The target is a DNA repair protein from Enterobacterales, possibly just one domain of it. The site spans strands rich in hydrophobic side chains, together with nearby loops and helices that carry charged ones.

Target sequence: MAFPSPARDFVAAPLSIDSLCNIYSPTVYLFRATHSSRLEAIKHGAVLVIDRALTPRDGSIIAAALNGEFQIVRYRTIPRVHLEKLDHPEQRLALTDEEIADNGAGICFGVVTHILNETAPLEQ

The binder is a 126-residue nanobody that starts as: QVQLQESGGGLVAAGGSLRLSCAASGNLDRLILAGWYRQAPGKERELVASIFNHRRTRYADSVKGRFTISRDNAKNTVYLAMASLKPEDTAVYYCAADFPYSLEGLVFFFEFDMYWGQGTQVTVSS

A model of the two together, with the target as the first chain:
């Protein structure tokens, strides 16, 4: 029976995209972007890593339930809680009084933590 | 794989009531975001009501106070209770929903394109 060697106790865990993005957490979801963002470098078809356990802070990119669909937007707290389109930060998205009262928590699905773009095809 | 089926449409007199149902079938983890949309002839499809996480609702201004969206988690079903109906509510009503799905039971994908039902006609006579 093989035993772990002492050298193994000093080796850092292997680096992987799965562990870096924490994808096996029950609060983490993968979304495929159907829309792009030039300013945030989100390509059409990118994989977005979204964590539902995180609370949005000023500047967070979030998935929000707006107008009957999920949209990827920027969360802002200054001057007051509001949402902005990613490529048009001057365009604020309207929130109801109820949504403002809880700082948007009731419409936030989760915070985008990672974006994975495919910049070159892996085959052919 | 996921299918949405609307029911409860029909002809009703102005001032009347109807209750639309949208049943989801397939291997689903849970219903997260659902909504009712309508399209009258010659008009664009518009959001009527949506519900997120069983609680957070939004309504079009034209139906606020008259329509109520709700859901039954055990049946994976979304409802639209319509009261005080007006002829301008005449349209085809569509259910739409966004569901997570499991990839090998460990990772969930959402696609931002919602699943759509086939629609149910609501006609309000004056």
């Amino acid at each position: 029976m093989a035993f772990p060697s002492p050298a193994r106790d000093f080796v850092a865990a292997p680096l992987s995209i799965d562990s870096l993005c924490n994808i096996y957490s029950p609060t983490v979801y993968l979304f495929r972007a159907t829309h792009s963002s030039r300013l945030e470098a989100i390509k059409h078809g990118a994989v977005l890593v979204i964590d539902r356990a995180l609370t949005p802070r000023d500047g967070s990119i979030i998935a929000a339930a707006l107008n009957g669909e999920f949209q990827i937007v920027r969360y802002r707290t200054i001057p007051r809680v509001h949402l902005e389109k990613l490529d048009h930060p001057e365009q604020r998205l309207a929130l109801t009084d109820e949504e403002i009262a809880d700082n948007g928590a009731g419409i936030c699905f989760g915070v985008v933590t990672h974006i994975l773009n495919e910049t070159a095809p892996l085959e052919q | 794989q996921v299918q949405l089926q609307e029911s409860g449409g029909g002809l009703v007199a102005a001032g009347g009531s109807l209750r639309l149902s949208c049943a989801a079938s397939g291997n689903l983890d849970r219903l997260i975001l659902a909504g009712w949309y309508r399209q009258a002839p010659g008009k664009e499809r518009e959001l009527v009501a949506s519900i997120f996480n069983h609680r957070r609702t939004r309504y079009a201004d034209s139906v606020k106070g008259r329509f109520t969206i709700s859901r039954d988690n055990a049946k994976n079903t979304v409802y639209l209770a319509m009261a005080s109906l007006k002829p301008e509510d005449t349209a085809v009503y569509y259910c739409a929903a966004d569901f997570p799905y499991s990839l090998e039971g460990l990772v969930f994908f959402f696609e931002f394109d919602m699943y759509w039902g086939q629609g149910t006609q609501v006609t309000v006579s004056s």

Residues are numbered sequentially along each chain, without an antibody numbering scheme. All structures and binding changes here are computed predictions, not laboratory observations. Each round edits the working design, meaning the best so far, and is compared with it.

Round 1 changes Phe108 to Thr in CDR3, and predicted affinity is about the same. Both residues pack against target Tyr29 and share a backbone hydrogen bond with target Leu30, so the ring seems dispensable. Phe108 stays.

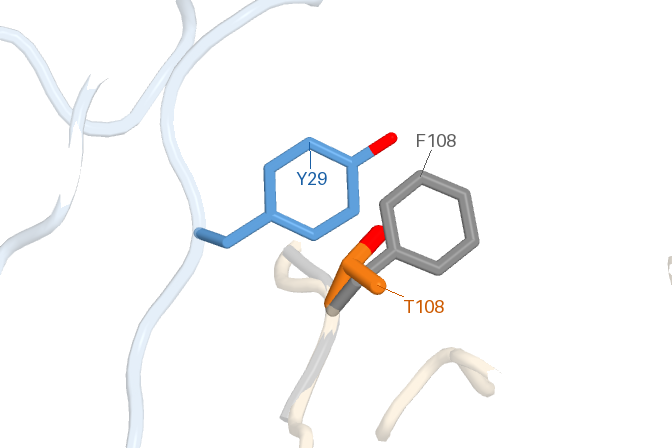
Phe108 to Thr beside target Tyr29, with the old side chain gray, the new one orange and target residues blue. Dashes in these pictures mark polar contacts in a single prediction; the text follows the consensus of the predictions, so the two can differ.

Round 2 changes Asn53 to Asp in CDR2, and computed binding goes up. The neutral Asn only grazes target Arg52, whereas Asp, similar in size but negative, forms a salt bridge with it. That pairing appears to outweigh a lost hydrogen bond between binder Arg58 and target Asn67. Asp53 joins the working design.

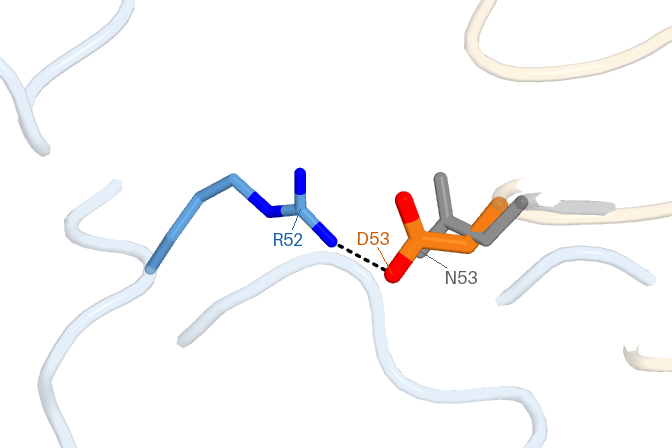
Asn53 to Asp, with target Arg52.

Round 3 combines His54 to Asp in CDR2 with Phe109 to Met in CDR3, and predicted affinity is higher. His54 has no lasting contact, while Asp adds another salt bridge to target Arg52. The flexible Met keeps the packing on target Leu30 and also reaches Arg32 and Val47. Elsewhere, binder Arg56 gains hydrogen bonds to the target backbone at Ala105 and Cys108, though it now lies near the like charge of Arg52. Either edit could account for the gain, and both are carried forward.

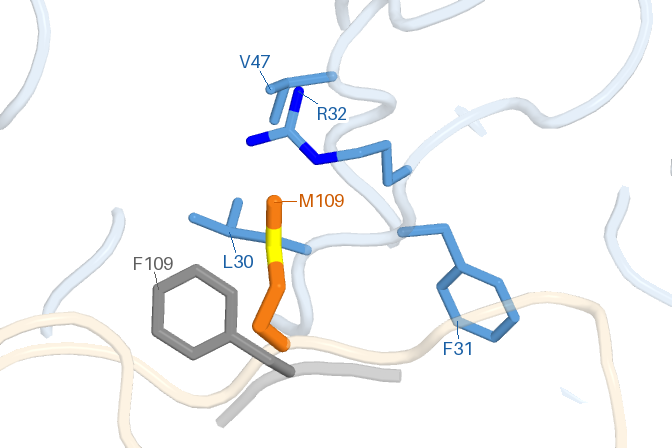
Phe109 to Met, with target Leu30, Phe31, Arg32 and Val47.

In round 4, Phe52 to Asp in CDR2 scores far below the working design. The ring rests on target Ala65, Phe70, Ile107 and Phe109; with Asp, no reliable bound arrangement emerges. A small charged group is probably a poor substitute on this hydrophobic patch. The edit is dropped.

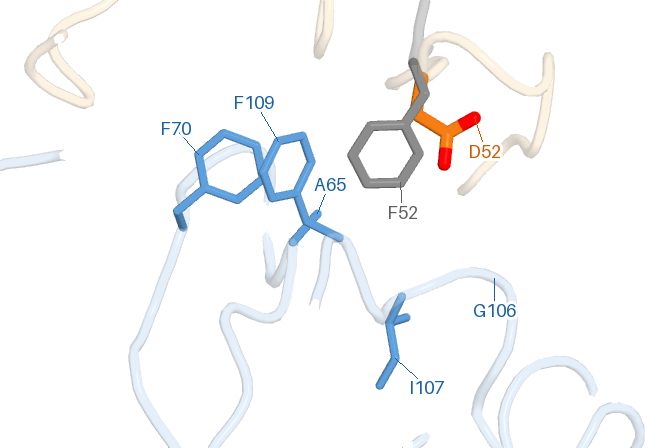
Phe52 to Asp, with target Ala65, Phe70, Gly106, Ile107 and Phe109.

Round 5 pairs Leu33 to Arg in CDR1 with Arg58 to Leu in CDR2, and computed binding goes down sharply. Leu33 lies against target Ala65, Glu69 and Phe70, while Arg58 touches target Ile107 and forms a salt bridge with Glu99. The edited nanobody cannot be placed with confidence. Crowding a charge into the first spot or removing one from the second could each be responsible. Neither edit is kept.

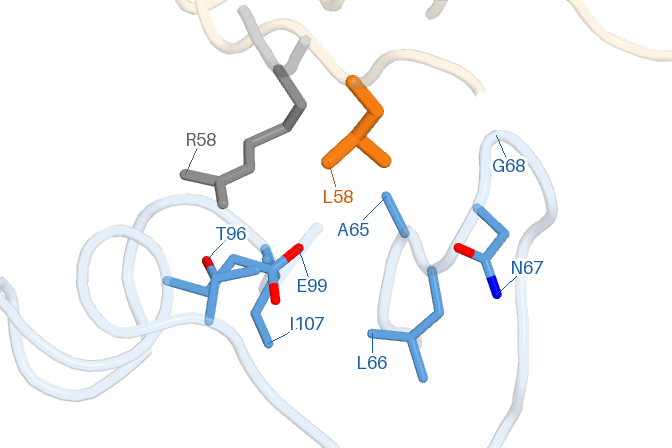
Arg58 to Leu, with target residues including Asn67, Glu99 and Ile107.

Round 6 makes Ile32 to Trp in CDR1 and Phe52 to Tyr, and predicted affinity is much lower. Both original residues pack on target Phe109, and the variant's placement is too uncertain to read contacts from. The bulky Trp or the added hydroxyl of Tyr may fit badly, but their effects cannot be separated. Both are discarded.

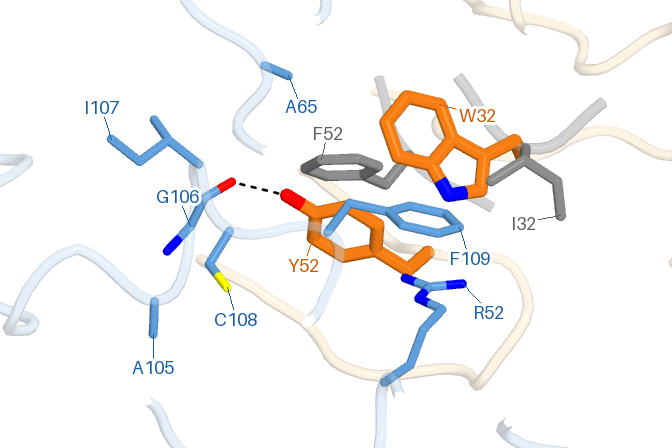
Ile32 to Trp and Phe52 to Tyr, with target residues including Ala65, Ile107 and Phe109.

With Asp98 to Gly in CDR3, round 7 scores far below the working design. Asp98 packs against target Phe70, and Gly makes no consistent contact. Binder Phe52 also loses Phe70, although binder Val107 gains contacts with target Tyr29 and Leu30. Removing the side chain may both loosen the loop and disturb the packing around Phe70. Asp98 stays.

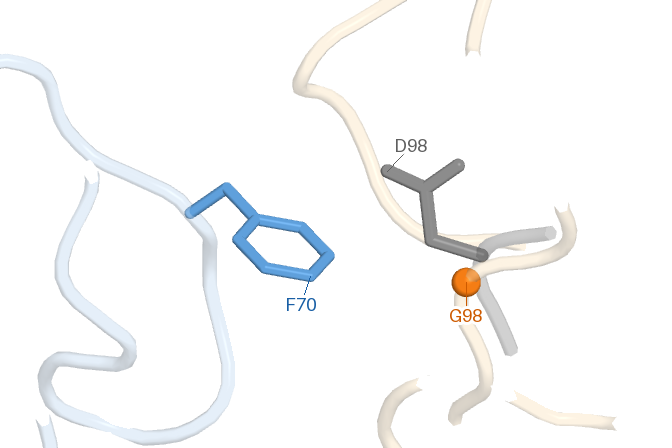
Asp98 to Gly, with target Phe70.

Round 8 combines Asp53 to Glu with Phe112 to Ile in CDR3, and computed binding goes down. Glu retains the salt bridge to target Arg52. Ile still touches target Phe31 and Ile72 and picks up Phe70, but gives up the ring's contacts with Ala33 and Thr34. The loss cannot be assigned to one edit, and neither is adopted.

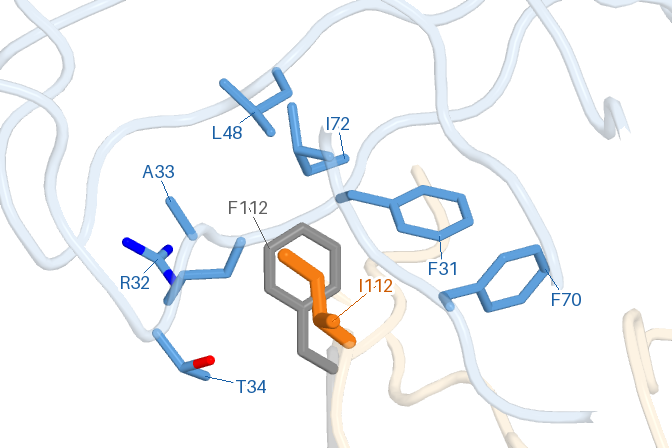
Phe112 to Ile, with target residues including Phe31, Ala33, Thr34, Phe70 and Ile72.

Predicted affinity is lower in round 9, which changes Leu33 to Ile. Of Leu's target partners Ala65, Glu69 and Phe70, Ile keeps only Phe70. In the binder framework, Tyr37 loses its hydrogen bond to the backbone of target Asn67, and Leu47 loses its packing on Asn67 and Gly68. Ile branches closer to the backbone, which likely suits this spot less well. Leu33 remains.

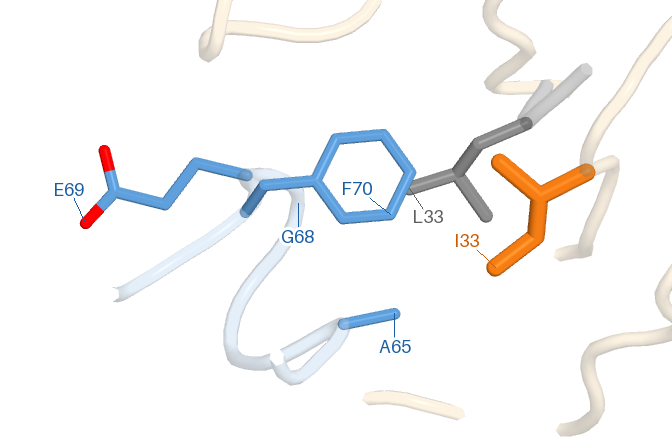
Leu33 to Ile, with target Ala65, Gly68, Glu69 and Phe70.

Round 10 changes Ile32 to Leu, and the result scores above the working design. Ile touches only target Phe109, while Leu packs against Tyr29, Phe31, Phe70 and Phe109. Branching farther from the backbone apparently lets the same atoms settle into this aromatic cluster. An unfavorable approach between binder Arg30 and target Arg52 also disappears, while binder Val107 loses some packing. Leu32 is carried forward.

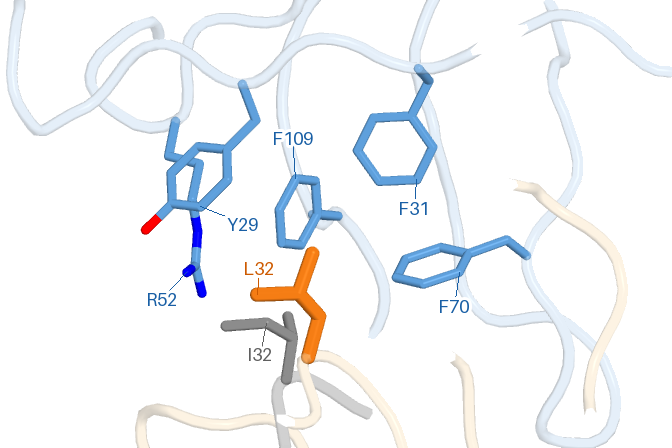
Ile32 to Leu, with target Tyr29, Phe31, Arg52, Phe70 and Phe109.

Round 11, Glu111 to Asp in CDR3, leaves computed binding essentially level. Both acids merely brush target Phe31 and Arg32, and Asp also skims Thr34. With so little contact, length seems to matter little. Glu111 stays.

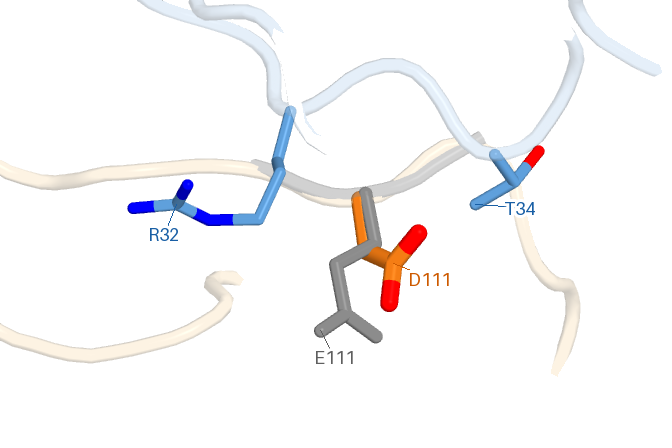
Glu111 to Asp, with target Arg32 and Thr34.

In round 12, Phe52 to Leu sends computed binding down. Leu holds on to target Ala65 and Phe70 but no longer reaches Ile107 or Phe109, and the salt bridge between binder Lys64 and target Glu98 is lost. Hydrophobic character alone seems insufficient without the breadth of the ring. Phe52 is retained.

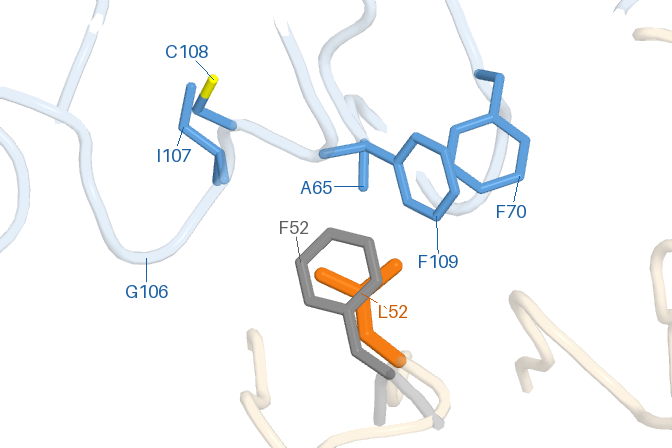
Phe52 to Leu, with target residues including Ala65, Phe70, Ile107 and Phe109.

Round 13 changes Arg58 to Lys, with little change in predicted affinity. Lys keeps the salt bridge to target Glu99 but lacks Arg's packing on Glu99 and Ile107, which suggests that the charge matters more than the exact shape. The working design keeps Arg58.

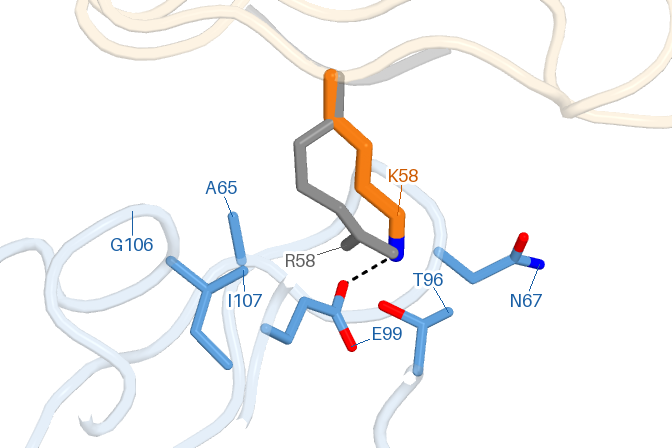
Arg58 to Lys, with target residues including Glu99 and Ile107.

Round 14, Phe110 to Pro in CDR3, scores below the working design. Phe packs on target Tyr29 and Phe31, and its backbone hydrogen-bonds to the target strand at Leu30 and Arg32. Pro makes only a glancing contact with Arg32. It has neither an aromatic ring nor a backbone NH to donate, so it probably undermines both packing and strand pairing. The edit is dropped.

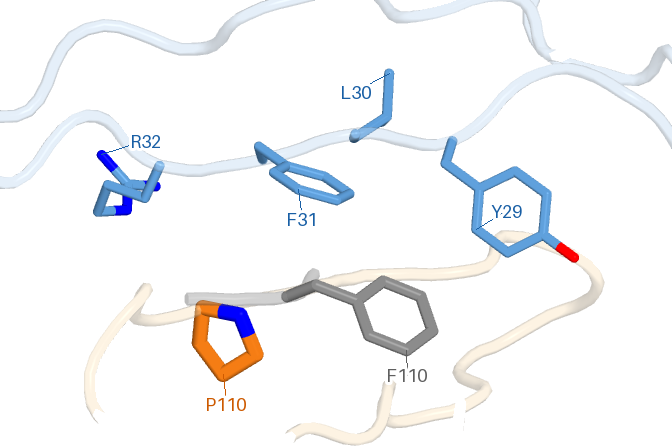
Phe110 to Pro, with target Tyr29, Leu30, Phe31 and Arg32.

Round 15 tries Asp53 to Glu alone, and predicted affinity is much lower. The salt bridge to target Arg52 persists, so the contacts do not explain the drop. The longer side chain may strain the local fit, which would also be consistent with round 8. Asp53 stays.

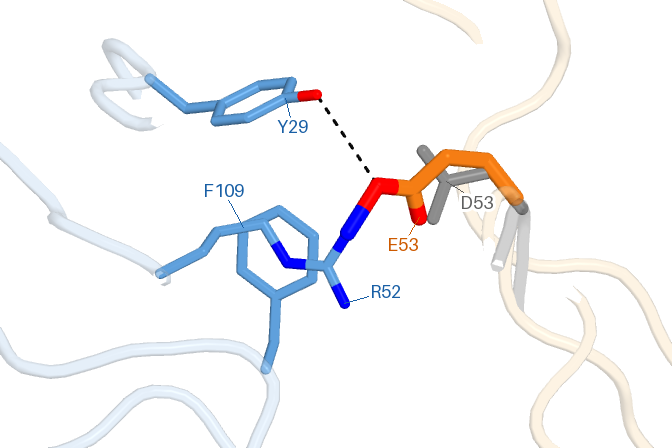
Asp53 to Glu, with target Tyr29, Arg52 and Phe109.

The best design overall comes from round 10 and carries Ile32 to Leu, Asn53 to Asp, His54 to Asp and Phe109 to Met. Its predicted affinity is much higher than that of the starting nanobody, and its modelled interface is moderately confident.

Final sequence: QVQLQESGGGLVAAGGSLRLSCAASGNLDRLLLAGWYRQAPGKERELVASIFDDRRTRYADSVKGRFTISRDNAKNTVYLAMASLKPEDTAVYYCAADFPYSLEGLVFMFEFDMYWGQGTQVTVSS

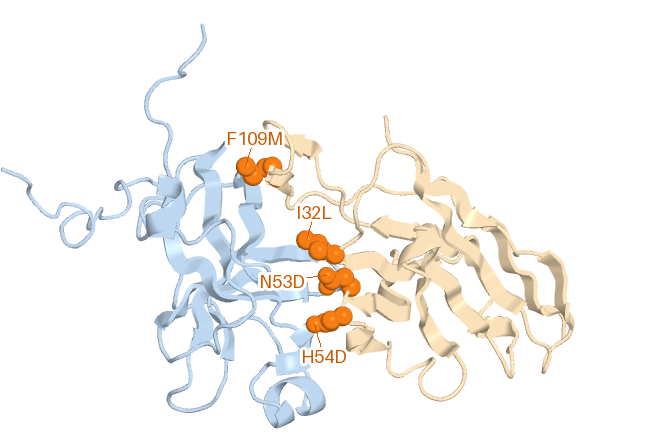
The whole final complex, with the target pale blue, the binder pale orange and side chains that differ from the start as orange spheres.

Against this target, the predictions favor closely fitted hydrophobic packing with complementary charges around it. The target surface formed by Tyr29, Phe31, Ala65, Phe70, Ile107 and Phe109 is best served by Leu at binder positions 32 and 33 and Phe at 52, with Asp98 also resting against Phe70. In CDR3, binder Phe110 supplies both a ring and backbone pairing with the target strand. Binder Met109 and Phe112 extend the packing, though neither is tested alone.

Target Arg52 favors a short acid at binder position 53, and Asp54 shares that partner as part of a favorable pair of edits. Opposite target Glu99, either Arg or Lys serves at binder position 58. Binder positions 108 and 111 tolerate the substitutions tried.

In the binder, the predictions argue against Asp or Leu at 52, Ile at 32 or 33, Glu at 53, Gly at 98 and Pro at 110. Arg33 with Leu58, and Trp32 with Tyr52, are disfavored as pairs. Even edits that preserve charge or hydrophobicity can shift computed binding here, so side-chain length and branching deserve as much attention as chemical class.